The target is HypA, a hydrogenase maturation factor from Enterobacteriaceae that helps deliver nickel to hydrogenases. The site is a set of beta strands, including the one at the C-terminus, together with the end of a neighbouring helix and the loop after it.

Target sequence: MHELSLAFSVVELLEEQSKSQTFKRVTDVWIDIGALACIEPQALESGLRSASQGTLAQGARFHLRTQPASAWCFECQQPFSTPHHRGDCPRCGSHQIQVAKGDEMRLKEIAVE

The binder is an antibody Fv, which starts as: VH: QVQLVQSGAEVKKPGSSVKVSCKASGGDLRSLPLSWVRQAPGQGLEWMGWIIPKEGTTNYAQKFQGRVIITADESSNTAYMELNSLKSEDTAVYYCAKARRSIRLDENGTPLGIIDIWGQGTMVTVSS VL: DIVLTQTPLSLPVSLGDQASISCRSSQSRDDEDRESFFHWYLQKPGQSPKLLIYKLSIRASGVPDRFSGSGSGTDFTLKISRVEAEDLGVYFCSQDPETGTATFGAGTKLELK

Predicted complex (target, then binder):
């Protein structure tokens, strides 16, 4: 579903890279998953194996790493680690926060042939 | 799969030069780095330098700057390492090794060189 | 220049033992990218070196799961959970000070008691 749709988007990106970088096969893919990205890693990995069948990424190893999330407190003017999209600054209790990183998926690196 | 086959063993006198060849088969010496690494008897591995064969671009370890010349001939799919002004401490096995192609997508597709495929090695003995 | 210090230089074992080899780098790199630049090689007697572990913890193709790599900061470790006769040889850590280059440790000889 959500993870399978993301998996197809990853394979599409790999195919576009093969045109610009001139390679024929992808052997490894490294993906960072933000803790707040709302992505189940096992479901994404399963989706990637399915979506890569019959493509240049067939049989590729997928290396998924969860990245910790962080937020900025506008009252303290300091960053803090957070497991949540919403919440209070642990130092001062402020609601004036913004998630700074860890809320998305990033395709970091590929090994190719 | 790419395989690297090196020229045979050589015995050299001090002050002379040696040129070792490394021929690739099962693939081209394209834009991927090809490194030379040596190992003195009973010692560890020492990186000497690399070449990007298609472009001829080289990078040498500072220890070998001025004594080593790494070249490649794309038409014969062969790289060469020449070491000049040989001394007895240059006695070693010399390996060519090919980097595996990796691409950093978060850095506009910057290539990475992870040494992955090694030749069989060429013994060079320097003795008076 | 990066210096990699391996300990021990010689590691006598009995078959079936757990083995642990340490590598310390003289230079800290960005933690986010450190995994990408740290590798382990095995050189069996009479053979060329062979890539064993790359990007800190990823086993190369055909490497058994009894091998594992880990580390943080400047301290890196290779572990073998149950040493087999085919594991004997010299282990080298490697760190790439910049893309396309390499620095190797002095090696650790894994040998029978």
């Amino acid at each position: 579903m959500h993870e399978l749709s993301l998996a197809f988007s990853v394979v599409e990106l790999l195919e576009e890279q093969s045109k610009s970088q001139t390679f024929k096969r992808v052997t490894d893919v490294w993906i960072d998953i933000g803790a707040l990205a709302c992505i189940e890693p096992q479901a994404l990995e399963s989706g990637l194996r399915s979506a890569s069948q019959g493509t240049l990424a067939q049989g590729a190893r997928f290396h998924l790493r969860t990245q910790p999330a962080s937020a900025w407190c506008f009252e303290c003017q300091q960053p803090f680690s957070t497991p949540h999209h919403r919440g209070d600054c642990p130092r001062c209790g402020s609601h004036q926060i913004q998630v700074a990183k860890g809320d998305e998926m990033r395709l970091k690196e590929i090994a190719v042939e | 799969q790419v395989q690297l086959v090196q020229s045979g063993a050589e015995v050299k006198k001090p002050g002379s030069s040696v040129k070792v060849s490394c021929k690739a088969s099962g693939g081209d010496l394209r834009s991927l780095p090809l490194s030379w690494v040596r190992q003195a008897p009973g010692q560890g591995l020492e990186w000497m330098g690399w070449i990007i064969p298609k472009e001829g671009t080289t990078n040498y370890a500072q220890k070998f700057q001025g004594r080593v010349i790494i070249t490649a001939d794309e038409s014969s799919n062969t790289a060469y390492m020449e070491l000049n002004s040989l001394k007895s401490e240059d006695t070693a096995v010399y390996y060519c090794a090919k980097a595996r192609r990796s691409i950093r997508l978060d850095e506009n597709g910057t290539p990475l060189g992870i040494i992955d495929i090694w030749g069989q090695g060429t013994m060079v003995t320097v003795s008076s | 220049d990066i210096v990699l210090t391996q300990t021990p230089l010689s590691l006598p074992v009995s078959l079936g033992d757990q083995a642990s080899i340490s590598c310390r780098s003289s230079q800290s790199r960005d933690d986010e990218d450190r995994e990408s630049f740290f590798h382990w090689y095995l050189q069996k007697p009479g053979q060329s070196p062979k890539l064993l572990i790359y990007k800190l913890s990823i086993r190369a193709s055909g490497v058994p799961d009894r091998f594992s790599g880990s580390g943080s900061g400047t301290d890196f470790t290779l572990k073998i959970s149950r040493v087999e006769a085919e594991d004997l040889g010299v282990y080298f850590c490697s760190q790439d000070p910049e893309t396309g280059t390499a620095t190797f440790g002095a090696g650790t000889k894994l040998e029978l008691k």

Binder residues are marked HC for the heavy chain or LC for the light chain and numbered sequentially along each; unmarked residues are the target's. All structures and outcomes here reflect a computer model's picture of the interface, and none comes from an experiment.

At the start, the HC CDR3 loop runs along the target's C-terminal strand, making backbone hydrogen bonds with Lys108, Ile110 and Val112. The LC CDR2 region lies over Trp30, Arg61 and His63. Each round edits the working design, the best so far, and is judged against it.

Round 1 changes HC Arg101 to Lys, HC Leu105 to Val and LC Arg59 to Lys, and is far inferior by the score. Beforehand, HC Arg101 hydrogen bonds to the backbones of Gln21 and Val112, HC Leu105 rests against Gln17 and Leu107, and the backbone of LC Arg59 bonds to Arg61. The variant cannot be placed reliably, so its contacts are unknown. Lysine lacks arginine's broad hydrogen-bonding head and valine is shorter than leucine, but no single edit can be blamed.

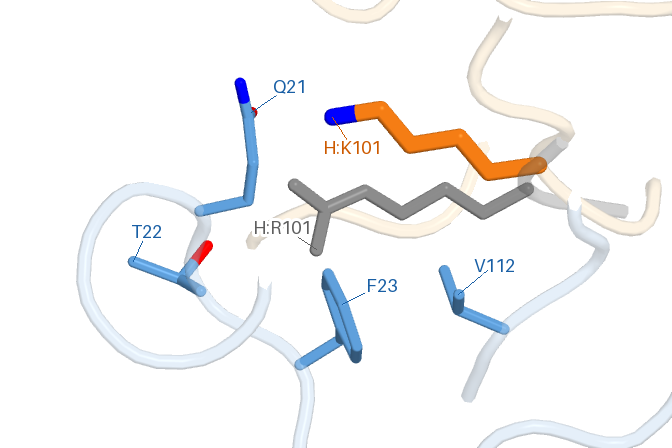
HC Arg101 to Lys, with the old side chain in gray, the new one in orange, and target Gln21, Thr22, Phe23 and Val112 in blue. Each close-up shows one of several predicted models, with close polar atoms joined by dashes; the text follows the consensus of the predictions, so the two can differ.

Round 2 pairs HC Ile103 to Leu with LC Glu32 to Ser. The result is inferior by the score. HC Ile103 nestles among Gln21, Phe23, Ile110 and Val112, while LC Glu32 sits near the like charge of target Asp32. Removing that repulsion should be harmless, so suspicion falls on leucine's different branching in a largely hydrophobic patch. With coupled edits and an uncertain pose, this remains an inference.

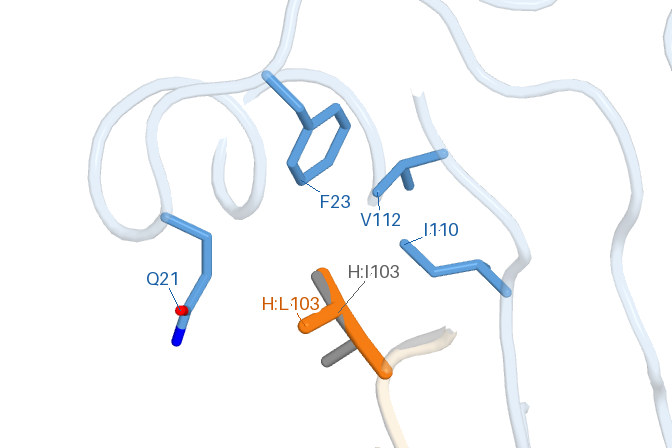
HC Ile103 to Leu, among target Gln21, Phe23, Ile110 and Val112.

In round 3, LC Glu35 to Leu and LC Tyr54 to Arg give a design that scores as far inferior. LC Glu35 normally forms a salt bridge with Arg65, and the framework residue LC Tyr54 hydrogen bonds to Asp28 and Arg61 while leaning on Trp30. No dependable pose emerges. Leucine cannot keep the salt bridge, and arginine is probably a poor substitute for an aromatic ring beside the positive Arg61.

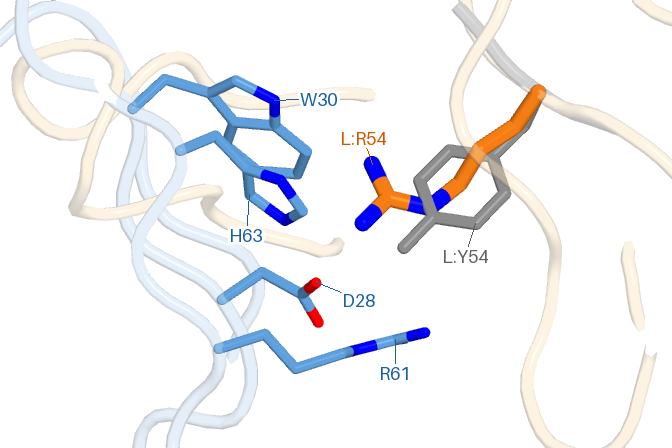
LC Tyr54 to Arg, laid onto the earlier design's pose, with target Asp28, Trp30, Arg61 and His63.

Round 4 tries LC Ile58 to Asn with LC Arg59 to Gln, and by the score it is inferior. LC Ile58 lies against the rings of Trp30 and His63, whereas LC Arg59 reaches Arg61 through its backbone, which glutamine could also do. The variant's placement is uncertain, but losing a nonpolar side chain over those rings seems the likelier cost.

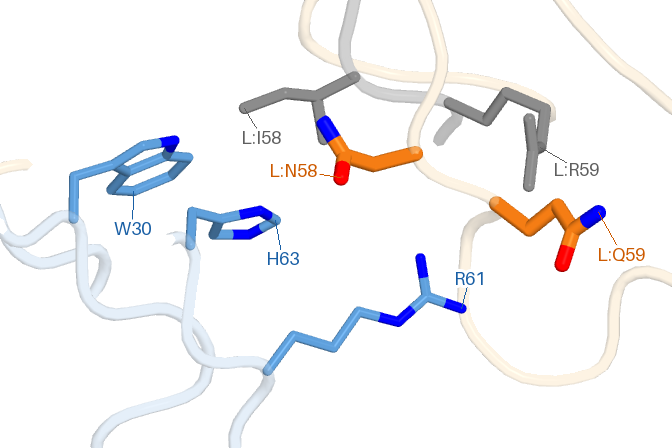
LC Ile58 to Asn and LC Arg59 to Gln, beside target Trp30, Arg61 and His63.

Round 5 combines HC Ser102 to Lys, HC Asp106 to Glu and LC Ser36 to His. The score rates it far inferior. In the working design HC Ser102 sits against Glu109, LC Ser36 grazes the same residue, and HC Asp106 contacts Lys108 and pairs with its backbone. Every replacement is larger, so crowding may outweigh charges that look suitable, though there is no trustworthy pose to check this against.

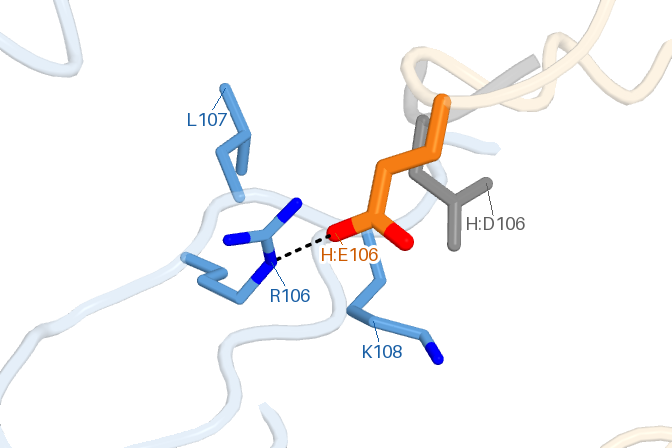
HC Asp106 to Glu, with target Arg106, Leu107 and Lys108.

Round 6 makes LC Ile58 to Asn alone, which is far inferior by the score. The model settles on no clear placement, and here one edit is responsible. Asparagine is close to isoleucine in size but polar, suggesting that Trp30 and His63 need hydrophobic cover. The contacts do not explain why the loss is milder in round 4, where LC Arg59 also changes.

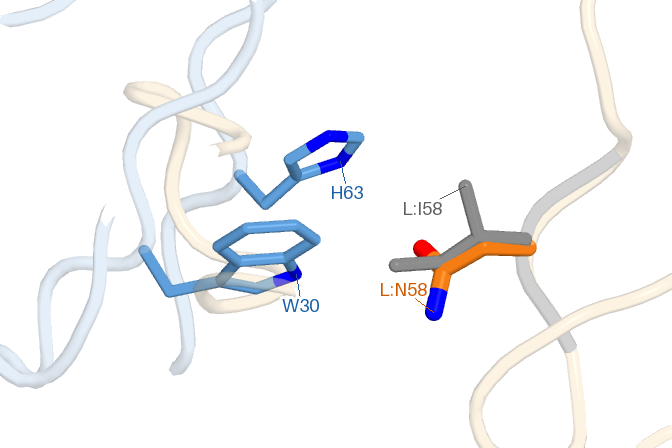
LC Ile58 to Asn, superimposed on the earlier design's pose, with target Trp30 and His63.

Round 7 changes LC Glu35 to Arg and is superior by the score. The old salt bridge to Arg65 gives way to one with Asp32, and the longer side chain lies against Trp30. These gains apparently outweigh having a positive charge near Arg65. Elsewhere, HC Ser31 gains a hydrogen bond to Thr22 and HC Arg100 bonds to and rests on Thr27, while HC Asp106 loses its backbone bond to Lys108. The edit enters the working design.

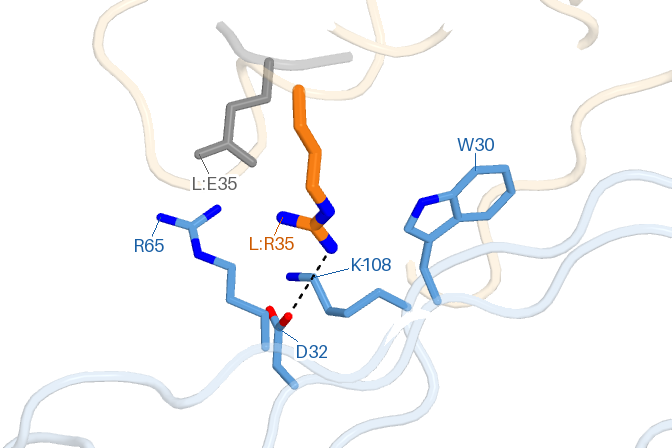
LC Glu35 to Arg, with target Trp30, Asp32, Arg65 and Lys108.

Round 8 brings HC Leu105 to Met and HC Gly109 to Glu. By the score, the pair is superior. HC Leu105 at this stage touches Gln17, Leu107 and Lys108; methionine keeps these contacts and the backbone bond to Lys108, and also reaches Ile110. HC position 109 has no stable target contact in either form. The longer, flexible methionine plausibly fills the space between helix and strand better, although its effect is not isolated. Both edits are kept.

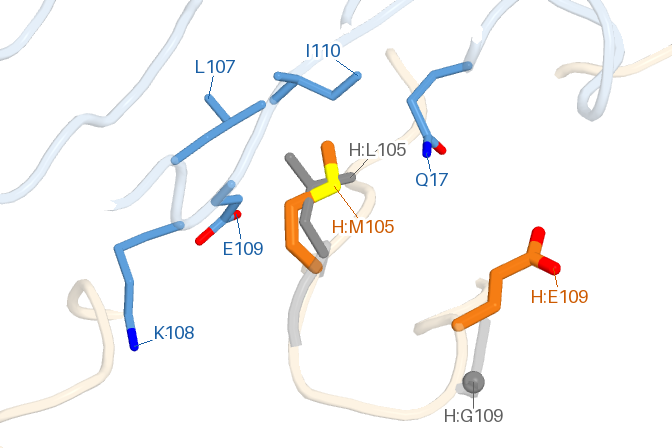
HC Leu105 to Met and HC Gly109 to Glu, with target Gln17, Leu107, Lys108, Glu109 and Ile110.

In round 9 the edits are HC Arg100 to Leu, HC Asp106 to Gln and LC Asp33 to Glu, and the variant is far inferior by the score. HC Arg100 has a salt bridge to Asp28, a hydrogen bond to Thr27 and contact with Glu113; leucine only rests on Ala111. HC Asp106 by now forms a salt bridge with Lys108, which glutamine merely brushes. LC position 33 stays out of steady contact. Nearby contacts shift too, with HC Leu32 leaving Glu113. The lost charge pairs are the likeliest cause, and the edits are dropped.

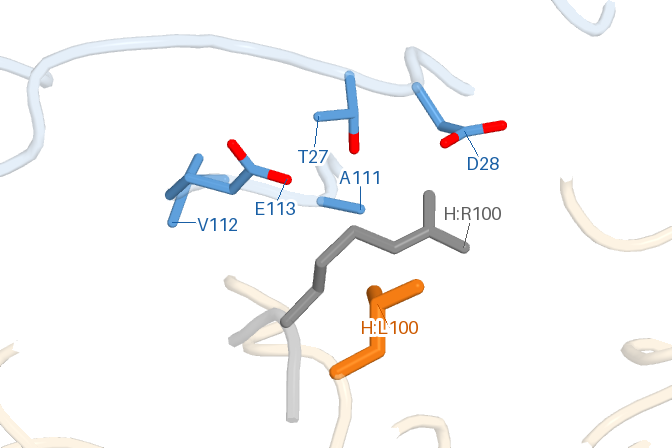
HC Arg100 to Leu, with target Thr27, Asp28, Ala111, Val112 and Glu113.

Round 10, LC Asp33 to Gly, comes out about level by the score. Neither residue holds a lasting contact with the target, which fits a side chain that contributes little. The working design keeps the aspartate.

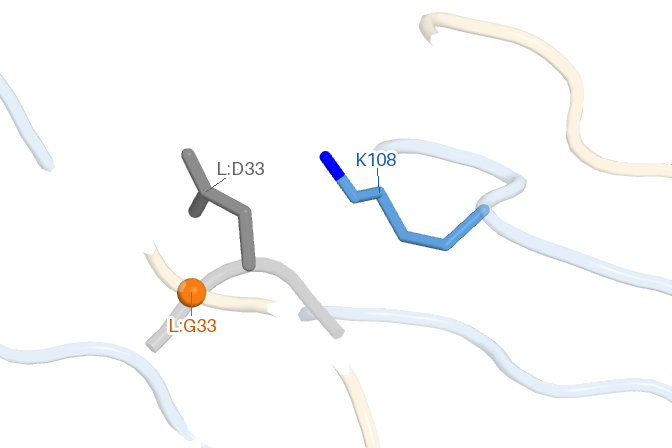
LC Asp33 to Gly, shown with target Lys108.

Round 11 joins HC Arg101 to Pro with LC Asp31 to Asn and scores as far inferior. HC Arg101 hydrogen bonds to Gln21 and pairs with the backbone of Val112, while LC Asp31 has no consistent partner. The variant has no reliable pose. Proline lacks a backbone NH and restricts the loop's shape, so it may disrupt strand pairing as well as removing the bond to Gln21.

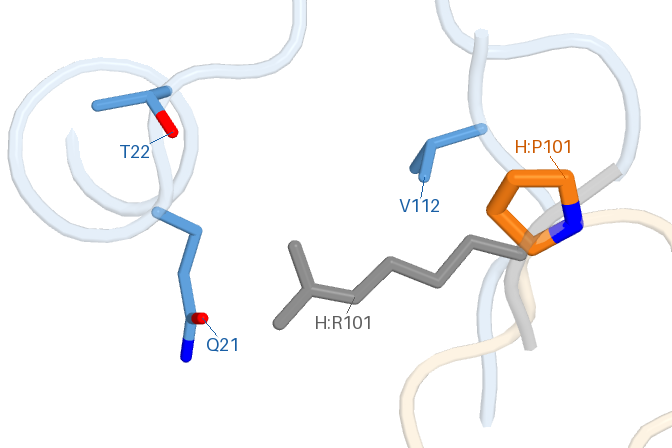
HC Arg101 to Pro, near target Gln21, Thr22 and Val112.

Round 12 makes HC Glu55 to Lys and HC Arg101 to Pro. This too is far inferior by the score. HC Glu55 makes no steady target contact, and the variant again cannot be placed with confidence. The proline is shared with round 11, which strengthens the case against it without testing it alone.

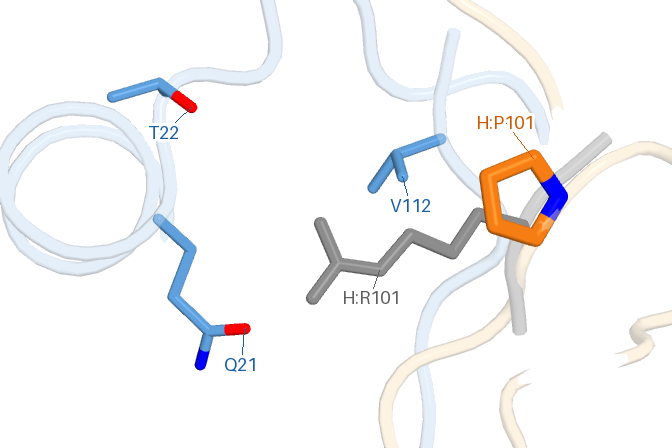
HC Arg101 to Pro in this round's variant, with target Gln21, Thr22 and Val112.

Round 13 changes HC Thr57 to Lys, HC Ser102 to Val and HC Pro111 to Thr, and the score finds it superior. HC Ser102, which now hydrogen bonds to target Glu109, becomes a valine that only skims Glu109, Ile110 and Ala111. The other positions have no stable target contact before or after, so contacts do not explain the gain. Valine's preference for beta strands may help shape the loop, but the credit cannot be divided. All three edits carry forward.

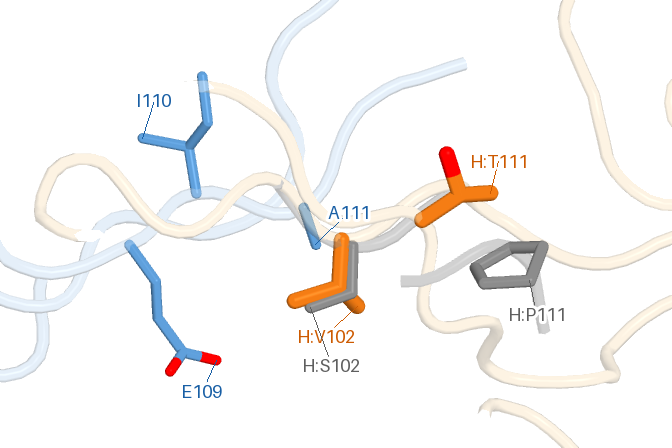
HC Ser102 to Val and HC Pro111 to Thr, with target Glu109, Ile110 and Ala111.

Round 14 tests HC Ile103 to Ala, HC Met105 to Thr and LC Arg34 to Asn, a combination far inferior by the score. HC Ala103 keeps the backbone bond to Ile110 but loses the packing against Gln21, Phe23, Ile110 and Val112. HC Thr105 adds hydrogen bonds to the backbones of Leu107 and Lys108, yet no longer reaches Gln17 or Ile110. LC Asn34 picks up a glancing contact with Arg65, and HC Arg101 loses its bonds to Gln21. Backbone pairing seems insufficient without the hydrophobic bulk beside it.

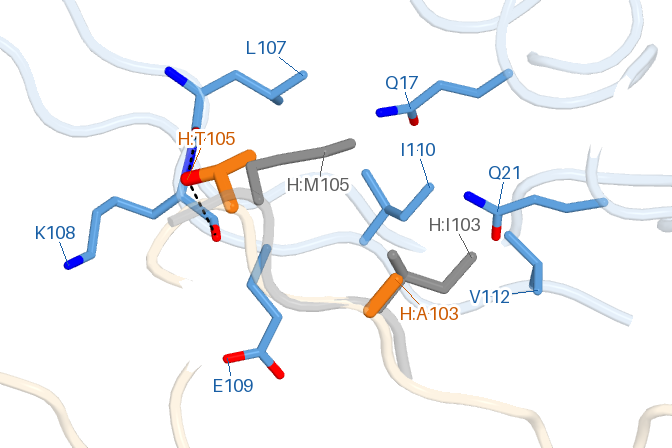
HC Met105 to Thr and HC Ile103 to Ala, with target Gln17, Gln21, Leu107, Lys108, Ile110 and Val112.

The best design is the one from round 13, far superior to the start by the score and with a confidently predicted interface. It carries LC Glu35 to Arg, HC Thr57 to Lys, HC Ser102 to Val, HC Leu105 to Met, HC Gly109 to Glu and HC Pro111 to Thr.

Final sequence: VH: QVQLVQSGAEVKKPGSSVKVSCKASGGDLRSLPLSWVRQAPGQGLEWMGWIIPKEGKTNYAQKFQGRVIITADESSNTAYMELNSLKSEDTAVYYCAKARRVIRMDENETTLGIIDIWGQGTMVTVSS VL: DIVLTQTPLSLPVSLGDQASISCRSSQSRDDEDRRSFFHWYLQKPGQSPKLLIYKLSIRASGVPDRFSGSGSGTDFTLKISRVEAEDLGVYFCSQDPETGTATFGAGTKLELK

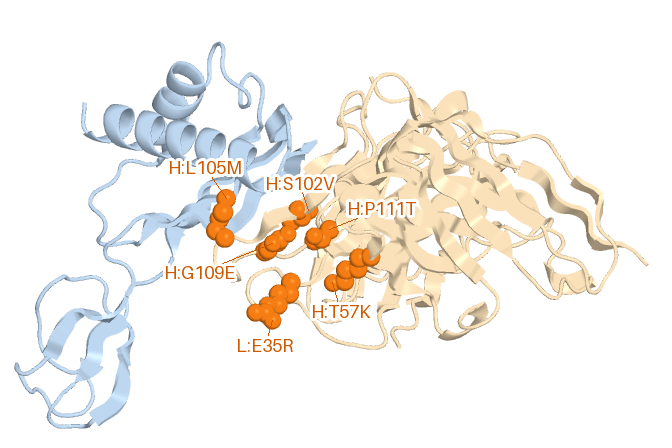
The whole final complex, with the target in pale blue, the binder in pale orange and side chains that differ from the start as orange spheres.

Against this target, the predictions favor an HC CDR3 that pairs with the C-terminal strand and sets substantial hydrophobic side chains beside it: isoleucine at HC 103 for Phe23, Ile110 and Val112, and methionine at HC 105 for Gln17, Leu107 and Ile110. Around these they favor matched charges, with HC Arg100 facing Asp28, HC Asp106 facing Lys108, and HC Arg104 and LC Lys55 facing target Glu109, while HC Arg101 links Gln21 and Val112. On the light chain they favor tyrosine at LC 54 for Asp28 and Arg61, and a nonpolar side chain at LC 58 over Trp30 and His63. Arginine is preferred to glutamate at LC 35, although its contacts are not among the steady ones in the final model.

The clearest thing to avoid, by the predictions, is a polar residue such as asparagine at LC 58. Evidence from combined edits also argues against proline at HC 101, small side chains at HC 103 and HC 105, and neutral replacements for the charges at HC 100 and HC 106.